Q: A glutamate in a loop of the target, a cupin type-2 domain-containing protein, meets a cluster of arginines on the starting minibinder. These are the sequences.

Target: MSGCPTPTPKIISKRPSASWTRWSAAFSHQESEFFMPEIKVVHPDGLEVEIQSGAMTRLAGVSEKLTGSTGIHLAVATIPPHCASSAHYHVNCESAIYVVKGHGRFVIGDNLETELAIGPGDFIYVPAEAVHQPINDGAEDMEIIVARNTPVEIVVEVEPSKA

Starting binder: MSEKEKKREEIKEEFKEIMEDIIENADDKRLKAAAAAILEDFLQTDDPKYIAQLIEAAVIVMGRRPKKYLEIYLKLKDLLLQMRRLQ

Backbone model:
């Protein structure tokens, strides 16, 4: 038996009458320059090609350019078999990553000294300024979904240390 | 040049000077590298919206830094506010 009460619906005002809308529209030039954000579906053939990171290609589906987003960005990244993205860190954002397919590693640490195994279904959190390098160890493409909390990506690439 | 454009150029010059000061004088190598990355993009754009986004990136970077950088953080926040008002 459910113990949860049914929540009261929030009452949302209906659009004003036609006379109110007409009066408001006649009054402000700022309204004519300001577009209401709308829900958008971006299909695979409309994705935004982004700059590669090493061998990793990226196709954005939610971006400032495509969808007008101001606080989030979402892309599909692909790493070919036995390839890697560049080692880098993000200056100004956090990332959330989901592994759709493929097996490999996230190499992390200021000197790329730690390896974390990754595979399908894994979630990865990358804080700002954390050095990381995704690596595909498998024989098939690695596909990951990458979200970040900014429309602007600023990266610093890190050269690996050699012994 | 309009008053808006003159003010925008003043903000850009002050931002550039701040970023250059960080690159030269900060004792945190990660901070120096972040400032250099932001400045590189800044020098390659005339887009006022992107410039505001780069100033915002610098504010975010400085917000994670110790108290000795508080004055720079506050200056950058003020520049961001001024730049947004001109957009």
């Amino acid at each position: 038996m459910s113990g949860c009460p049914t929540p009261t619906p929030k009452i949302i005002s209906k659009r004003p009458s036609a006379s109110w809308t007409r009066w408001s529209a006649a009054f402000s030039h700022q309204e004519s320059e300001f577009f209401m954000p709308e829900i958008k579906v971006v299909h695979p053939d409309g994705l935004e090609v982004e700059i590669q990171s090493g061998a990793m290609t990226r196709l954005a589906g939610v971006s400032e350019k495509l969808t007008g987003s101001t606080g989030i960005h979402l892309a599909v990244a692909t790493i070919p078999p036995h390839c890697a993205s560049s080692a880098h860190y993000h200056v100004n954002c956090e990332s959330a990553i989901y592994v759709v397919k493929g097996h490999g590693r996230f190499v992390i640490g200021d000197n790329l000294e730690t390896e974390l195994a990754i595979g399908p279904g894994d979630f990865i959190y990358v804080p700002a300024e954390a050095v990381h390098q995704p690596i595909n160890d498998g024989a098939e493409d690695m596909e990951i979904i990458v979200a970040r909390n900014t429309p602007v990506e600023i990266v610093v690439e890190v050269e690996p240390s050699k012994a | 040049m309009s008053e808006k454009e003159k003010k925008r150029e003043e903000i850009k010059e002050e931002f550039k000077e701040i970023m250059e000061d960080i690159i030269e004088n900060a004792d945190d190598k990660r901070l120096k590298a972040a400032a250099a990355a932001i400045l590189e993009d800044f020098l390659q754009t005339d887009d006022p919206k992107y410039i505001a986004q780069l100033i915002e990136a610098a504010v975010i970077v400085m917000g994670r830094r110790p108290k000795k950088y508080l004055e720079i953080y506050l200056k950058l926040k003020d520049l961001l506010l001024q730049m947004r008002r001109l957009q």

What surrounds that glutamate?

A: It is target E129, beside Y89 and V91, with a hydrophobic stretch from P151 to V156 nearby. The binder faces these with helices 2 and 3. All structures and binding outcomes here are predicted, not measured.

Q: What do L54→F, A57→V and V61→I do in binder helix 3?

A: Predicted binding is much weaker. In the parent sequence, L54 grazes target I154, A57 rests on target N92 and V61 on target V91. Each grows, so crowding is plausible, but the mutant has no reliable pose.

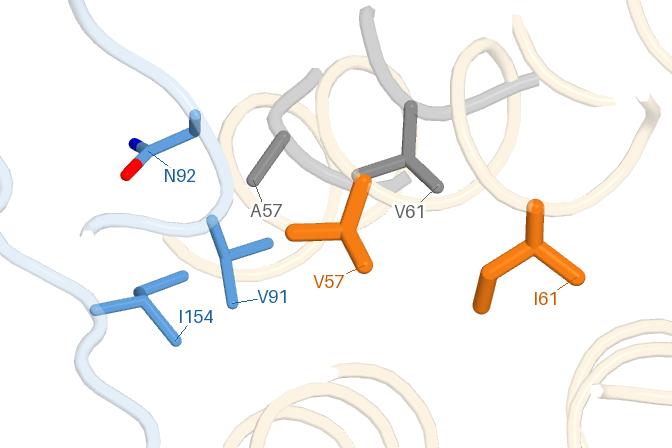
A57→V and V61→I overlaid near target V91, N92 and I154, with old side chains gray, new ones orange and target residues blue. In every panel, a dashed line is a polar contact in that particular model; the text goes by what most predictions agree on, which may be fewer bonds.

Q: What about R30→Y, I38→A and Q53→I?

A: The calculation strongly disfavors them. Binder R30 normally lies against target Y89, forms a salt bridge with D110 and hydrogen-bonds to the E129 backbone. Tyrosine lacks its charge, alanine shortens I38's reach toward target I154, and isoleucine cannot keep Q53's hydrogen bond to target E64. Any could contribute.

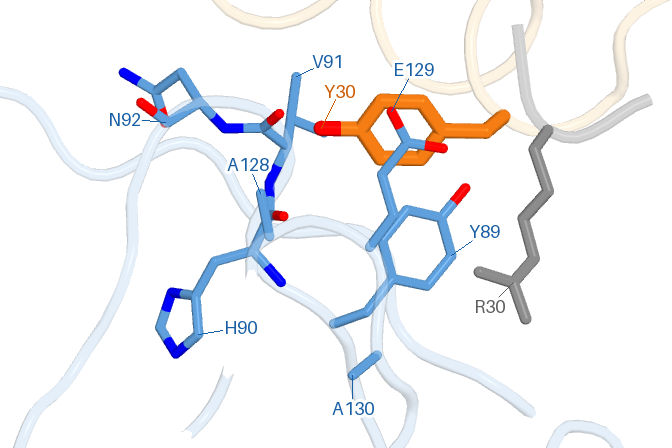
R30→Y overlaid near target Y89 and E129.

Q: And A34→V with R64→W?

A: This is a poorer predicted binder, with an uncertain pose. Binder A34 sits on target V91, while R64 hydrogen-bonds to that valine's backbone and pairs with E129. Losing the charge may matter, though valine's effect is inseparable.

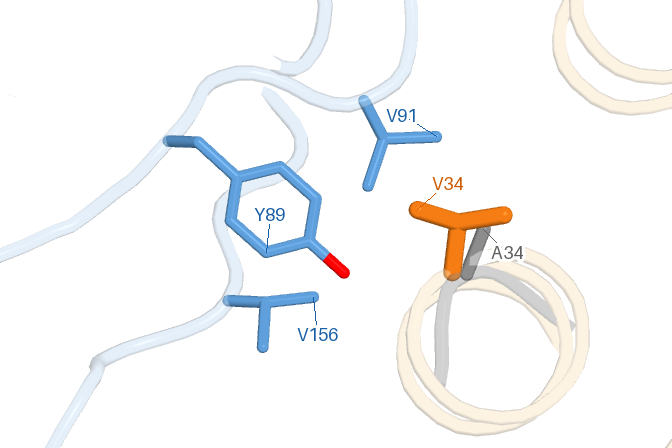
A34→V overlaid near target Y89, V91 and V156.

Q: How does I38→F fare alone?

A: It is computed to be unfavorable. The helix 2 isoleucine nestles against target I154, and phenylalanine yields no dependable placement. A rigid ring may fit this spot poorly.

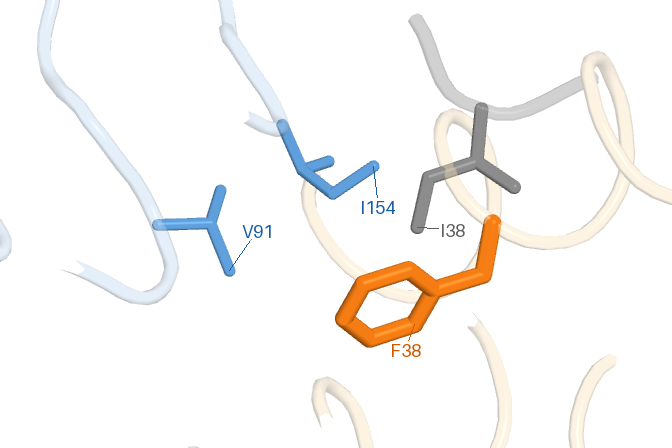
I38→F beside target V91 and I154.

Q: What follows from A37→L, I38→S and R65→K?

A: They are predicted to be very damaging. Binder A37 skims the target's I154–V156 strand, and loop residue R65 pairs with E129. Lysine keeps the charge, so added bulk at 37 or lost hydrophobic surface at 38 seems likelier, but the pose is unresolved.

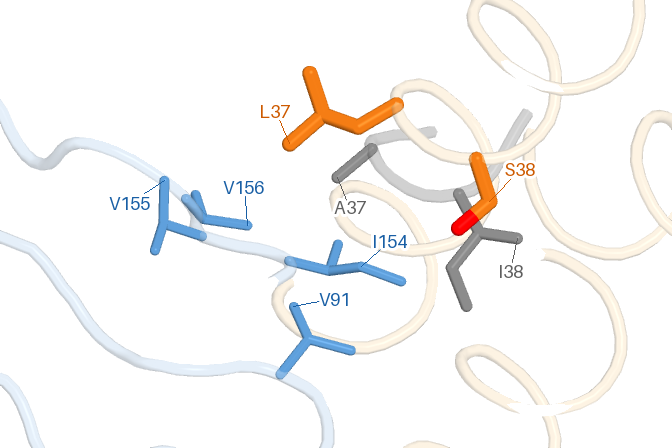
A37→L and I38→S overlaid near target V91, I154, V155 and V156.

Q: And R30→Q with A37→G?

A: Predicted binding is far weaker, with no settled pose. Glutamine cannot form the salt bridge to target D110, and glycine may loosen helix 2.

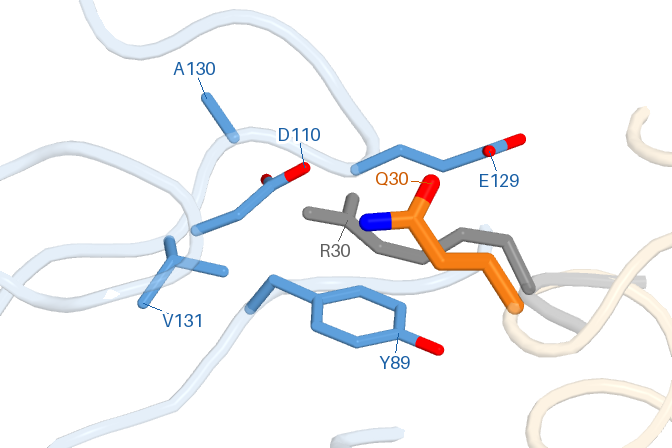
R30→Q overlaid near target Y89, D110 and E129.

Q: What about K49→L, Y50→Q and R64→P in helix 3?

A: This mutant is heavily disfavored by the calculation. It gives up the charges that pair K49 with target E64 and binder R64 with target E129, plus the ring covering target V152. Proline may also distort the helix.

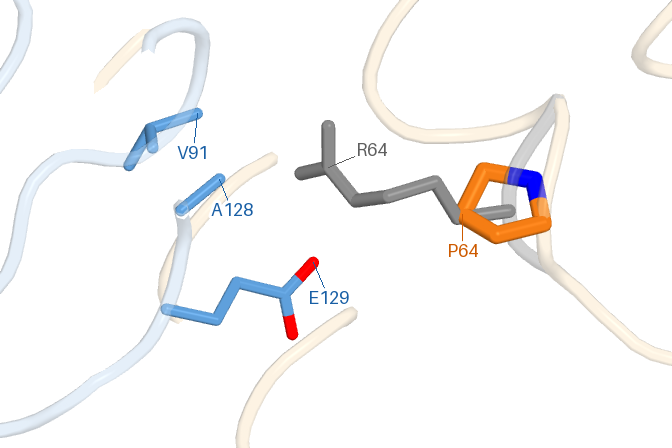
R64→P overlaid near target V91, A128 and E129.

Q: What does A34→M do?

A: It makes a much better predicted binder and becomes the parent sequence. Alanine reaches only target V91, whereas methionine spans Y89, V91 and E129, its flexible chain probably filling spare room. Binder R30 also settles against E129 and I38 against V91, while A33 eases off V156.

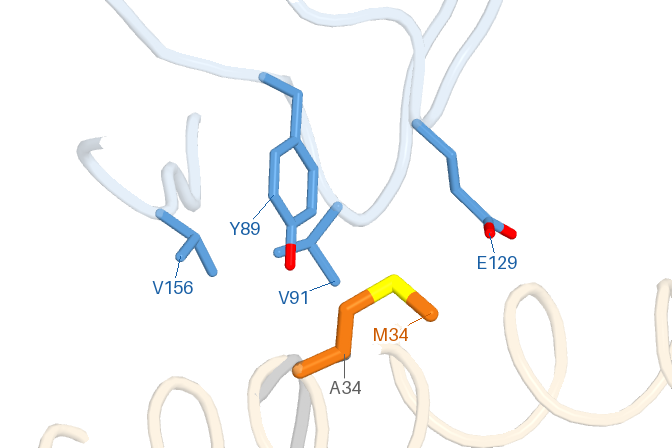
A34→M among target Y89, V91, E129 and V156.

Q: How do R30→G, A33→V and A57→G compare with that parent?

A: They are computed to be highly unfavorable, and the pose is uncertain. Binder 33 grows near target Y89 and 57 shrinks beside N92, but stripping away R30's charge and packing is the likeliest cause.

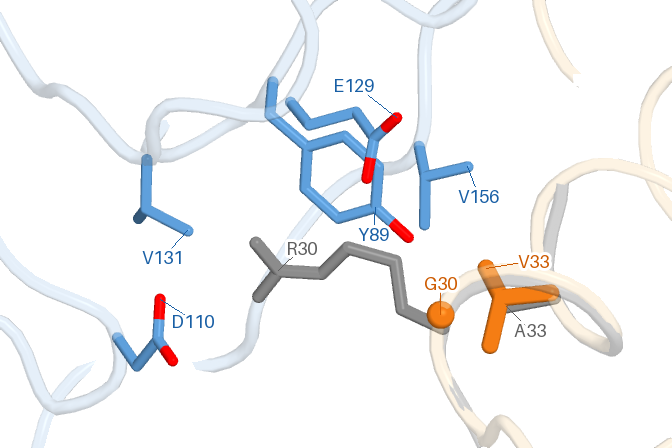
R30→G and A33→V overlaid near target Y89, D110, E129 and V156.

Q: And A37→Y?

A: Predicted binding is weaker. Tyrosine presses on target V155 and V156, which alanine only brushes. The added contact does not explain the decline.

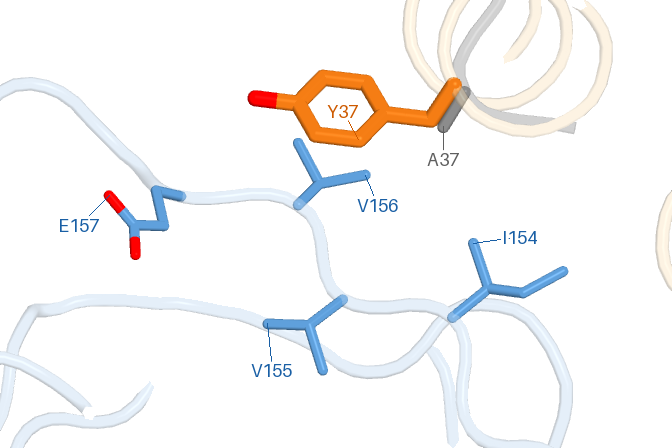
A37→Y beside target I154, V155 and V156.

Q: What about I38→L with R64→M?

A: The result is a far poorer predicted binder. Binder 38 shifts from target V91 to I154. Methionine only grazes V91, A128 and E129, losing arginine's hydrogen bond and salt bridge, and R30 stops packing against E129. Those polar losses probably contribute.

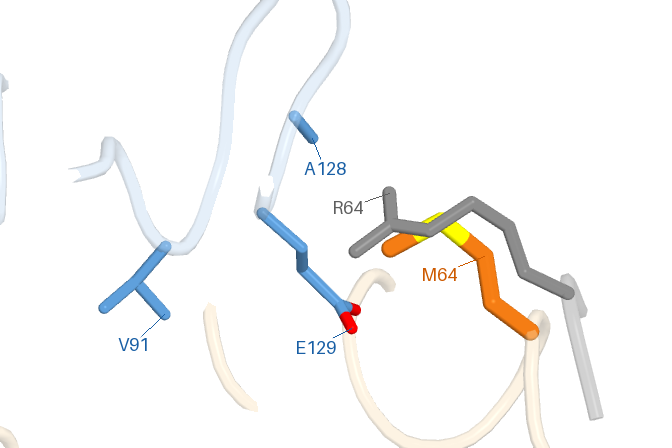
R64→M near target V91, A128 and E129.

Q: What does R30→L do by itself?

A: It is predicted to be severely damaging, leaving no trustworthy pose. Leucine offers hydrophobic surface for target Y89 but cannot pair with D110 or hydrogen-bond to E129. This isolated mutation suggests that arginine's charged tip matters.

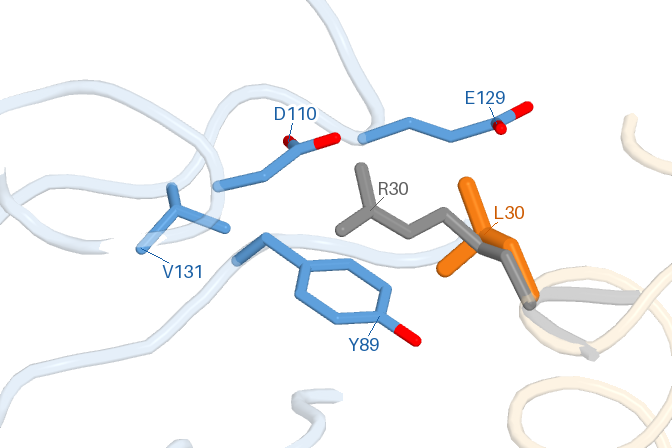
R30→L overlaid near target Y89, D110, E129 and V131.

Q: And I60→L in helix 3?

A: It is predicted to be tolerated, with essentially no change, and is not kept. Leucine sits more firmly on target N92, but binder V61 loses its packing on V91, perhaps an even trade.

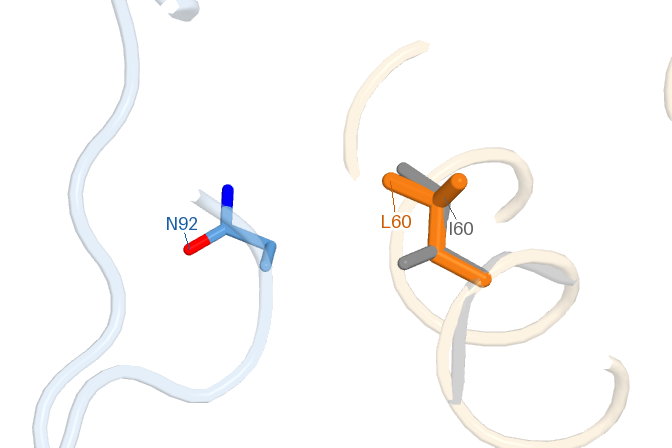
I60→L beside target N92, with the old binder laid onto the new pose.

Q: What about M34→W, Y50→F and R65→Y?

A: Predicted binding is much weaker, and placement is unreliable. Tryptophan may be too bulky for methionine's niche by target Y89 and V91. Binder 50 loses its hydroxyl and 65 its charge for E129, so the cause stays open.

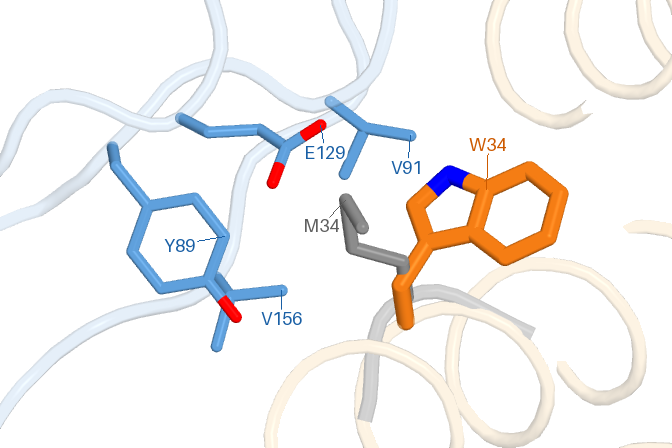
M34→W overlaid near target Y89, V91 and E129.

Q: How do Q53→Y and L54→I fare?

A: The calculation favors the pair, and both enter the parent sequence. Binder 53 gives up its hydrogen bond to target E64 and now covers P151 as well as V152. Residue 54 moves its light touch from I154 to V152, and R30 eases off E129. Aromatic rings suit proline, which may explain the gain, though neither mutation is isolated.

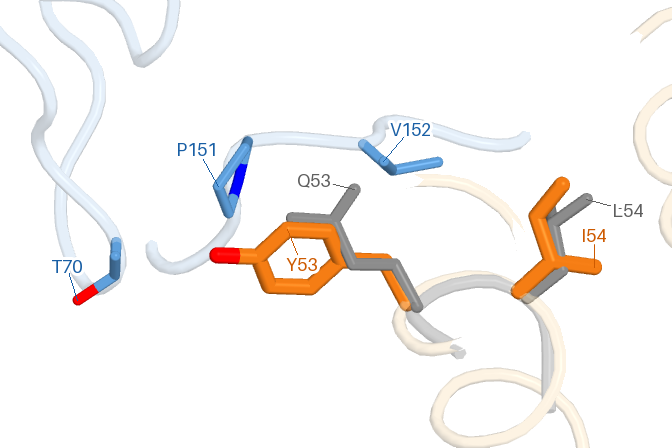
Q53→Y and L54→I near target T70, P151 and V152, with the old binder laid onto the new pose.

Q: And A33→E, A57→G and I60→K?

A: Together they are predicted to be advantageous, and all carry forward. Binder E33 hydrogen-bonds to target Y89, which alanine's side chain cannot do. G57 draws back from N92, while K60 lightly reaches polar N92, N149 and T150. The new bond may help, but the credit cannot be divided.

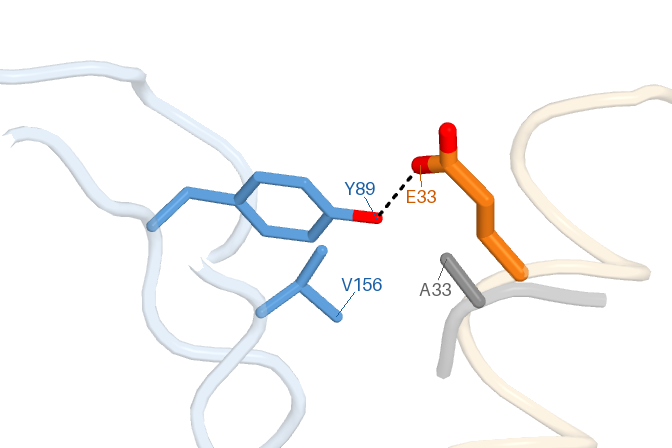
A33→E beside target Y89 and V156.

Q: What about K6→R, P66→L and L74→I?

A: This is a much poorer predicted binder. These sites, in helix 1, a loop and helix 4, make no lasting target contact before or after, and binder R64 even gains packing on target A128. Contacts do not explain it; the binder's own fold may suffer.

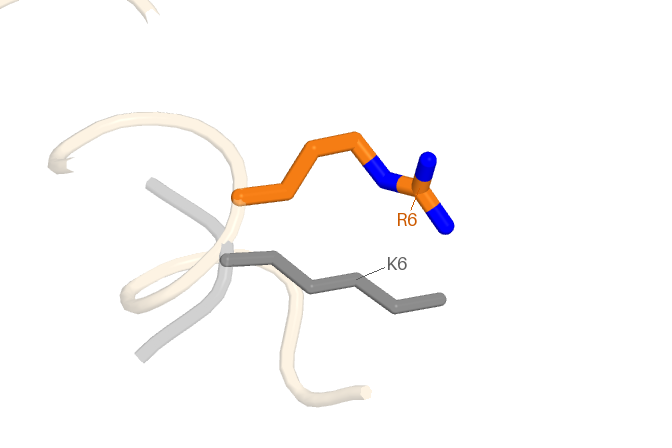
K6→R, with no target residue close enough to draw.

Q: And R85→A in helix 4?

A: Predicted binding is about the same, so the parent sequence stays. Neither side chain holds the target. Binder E33 gains packing on target V156 and Y50 a hydrogen bond to E64, without evident benefit.

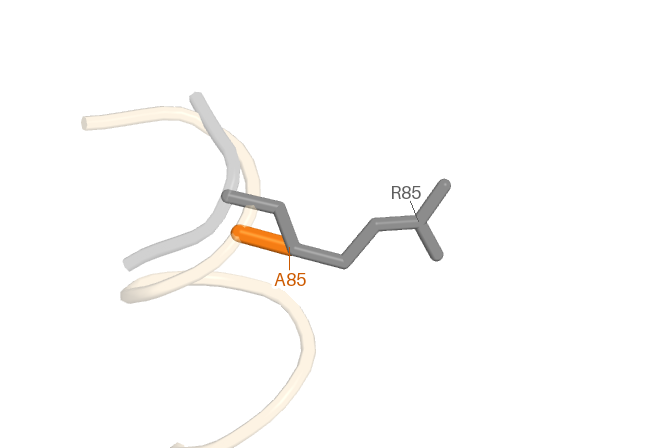
R85→A, with no target residue close enough to draw.

Q: Which design is best overall?

A: The one carrying A33→E, A34→M, Q53→Y, L54→I, A57→G and I60→K. It is a far better predicted binder than the start, with a confidently modelled interface.

Final binder: MSEKEKKREEIKEEFKEIMEDIIENADDKRLKEMAAAILEDFLQTDDPKYIAYIIEGAVKVMGRRPKKYLEIYLKLKDLLLQMRRLQ

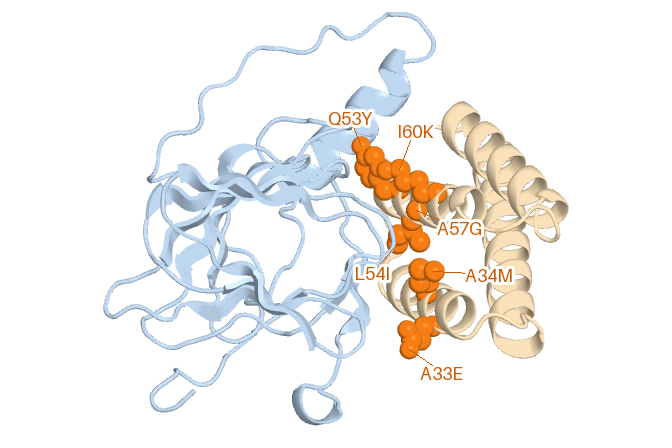
The final complex, with the target pale blue, the binder pale orange and changed side chains as orange spheres.

Q: What does this target want from a binder?

A: The predictions favor positive charges around a hydrophobic center. Binder R30 serves target Y89, D110 and E129, R64 and R65 pair with E129, and K49 with target E64. Of these, only R30 is tested alone.

In the center, they favor flexible methionine at binder 34 against target Y89 and V91, isoleucine at 38 against V91 and I154, and valine at 61 on V91. Tyrosines at binder 50 and 53 cover target V152, with Y53 reaching P151, and E33 offers Y89 a hydrogen bond, though these are judged only in combinations.

They disfavor removing the interface arginines and placing aromatic rings at binder 37 or 38. Extra contact alone does not ensure stronger predicted binding, and mutations away from the interface can still be costly.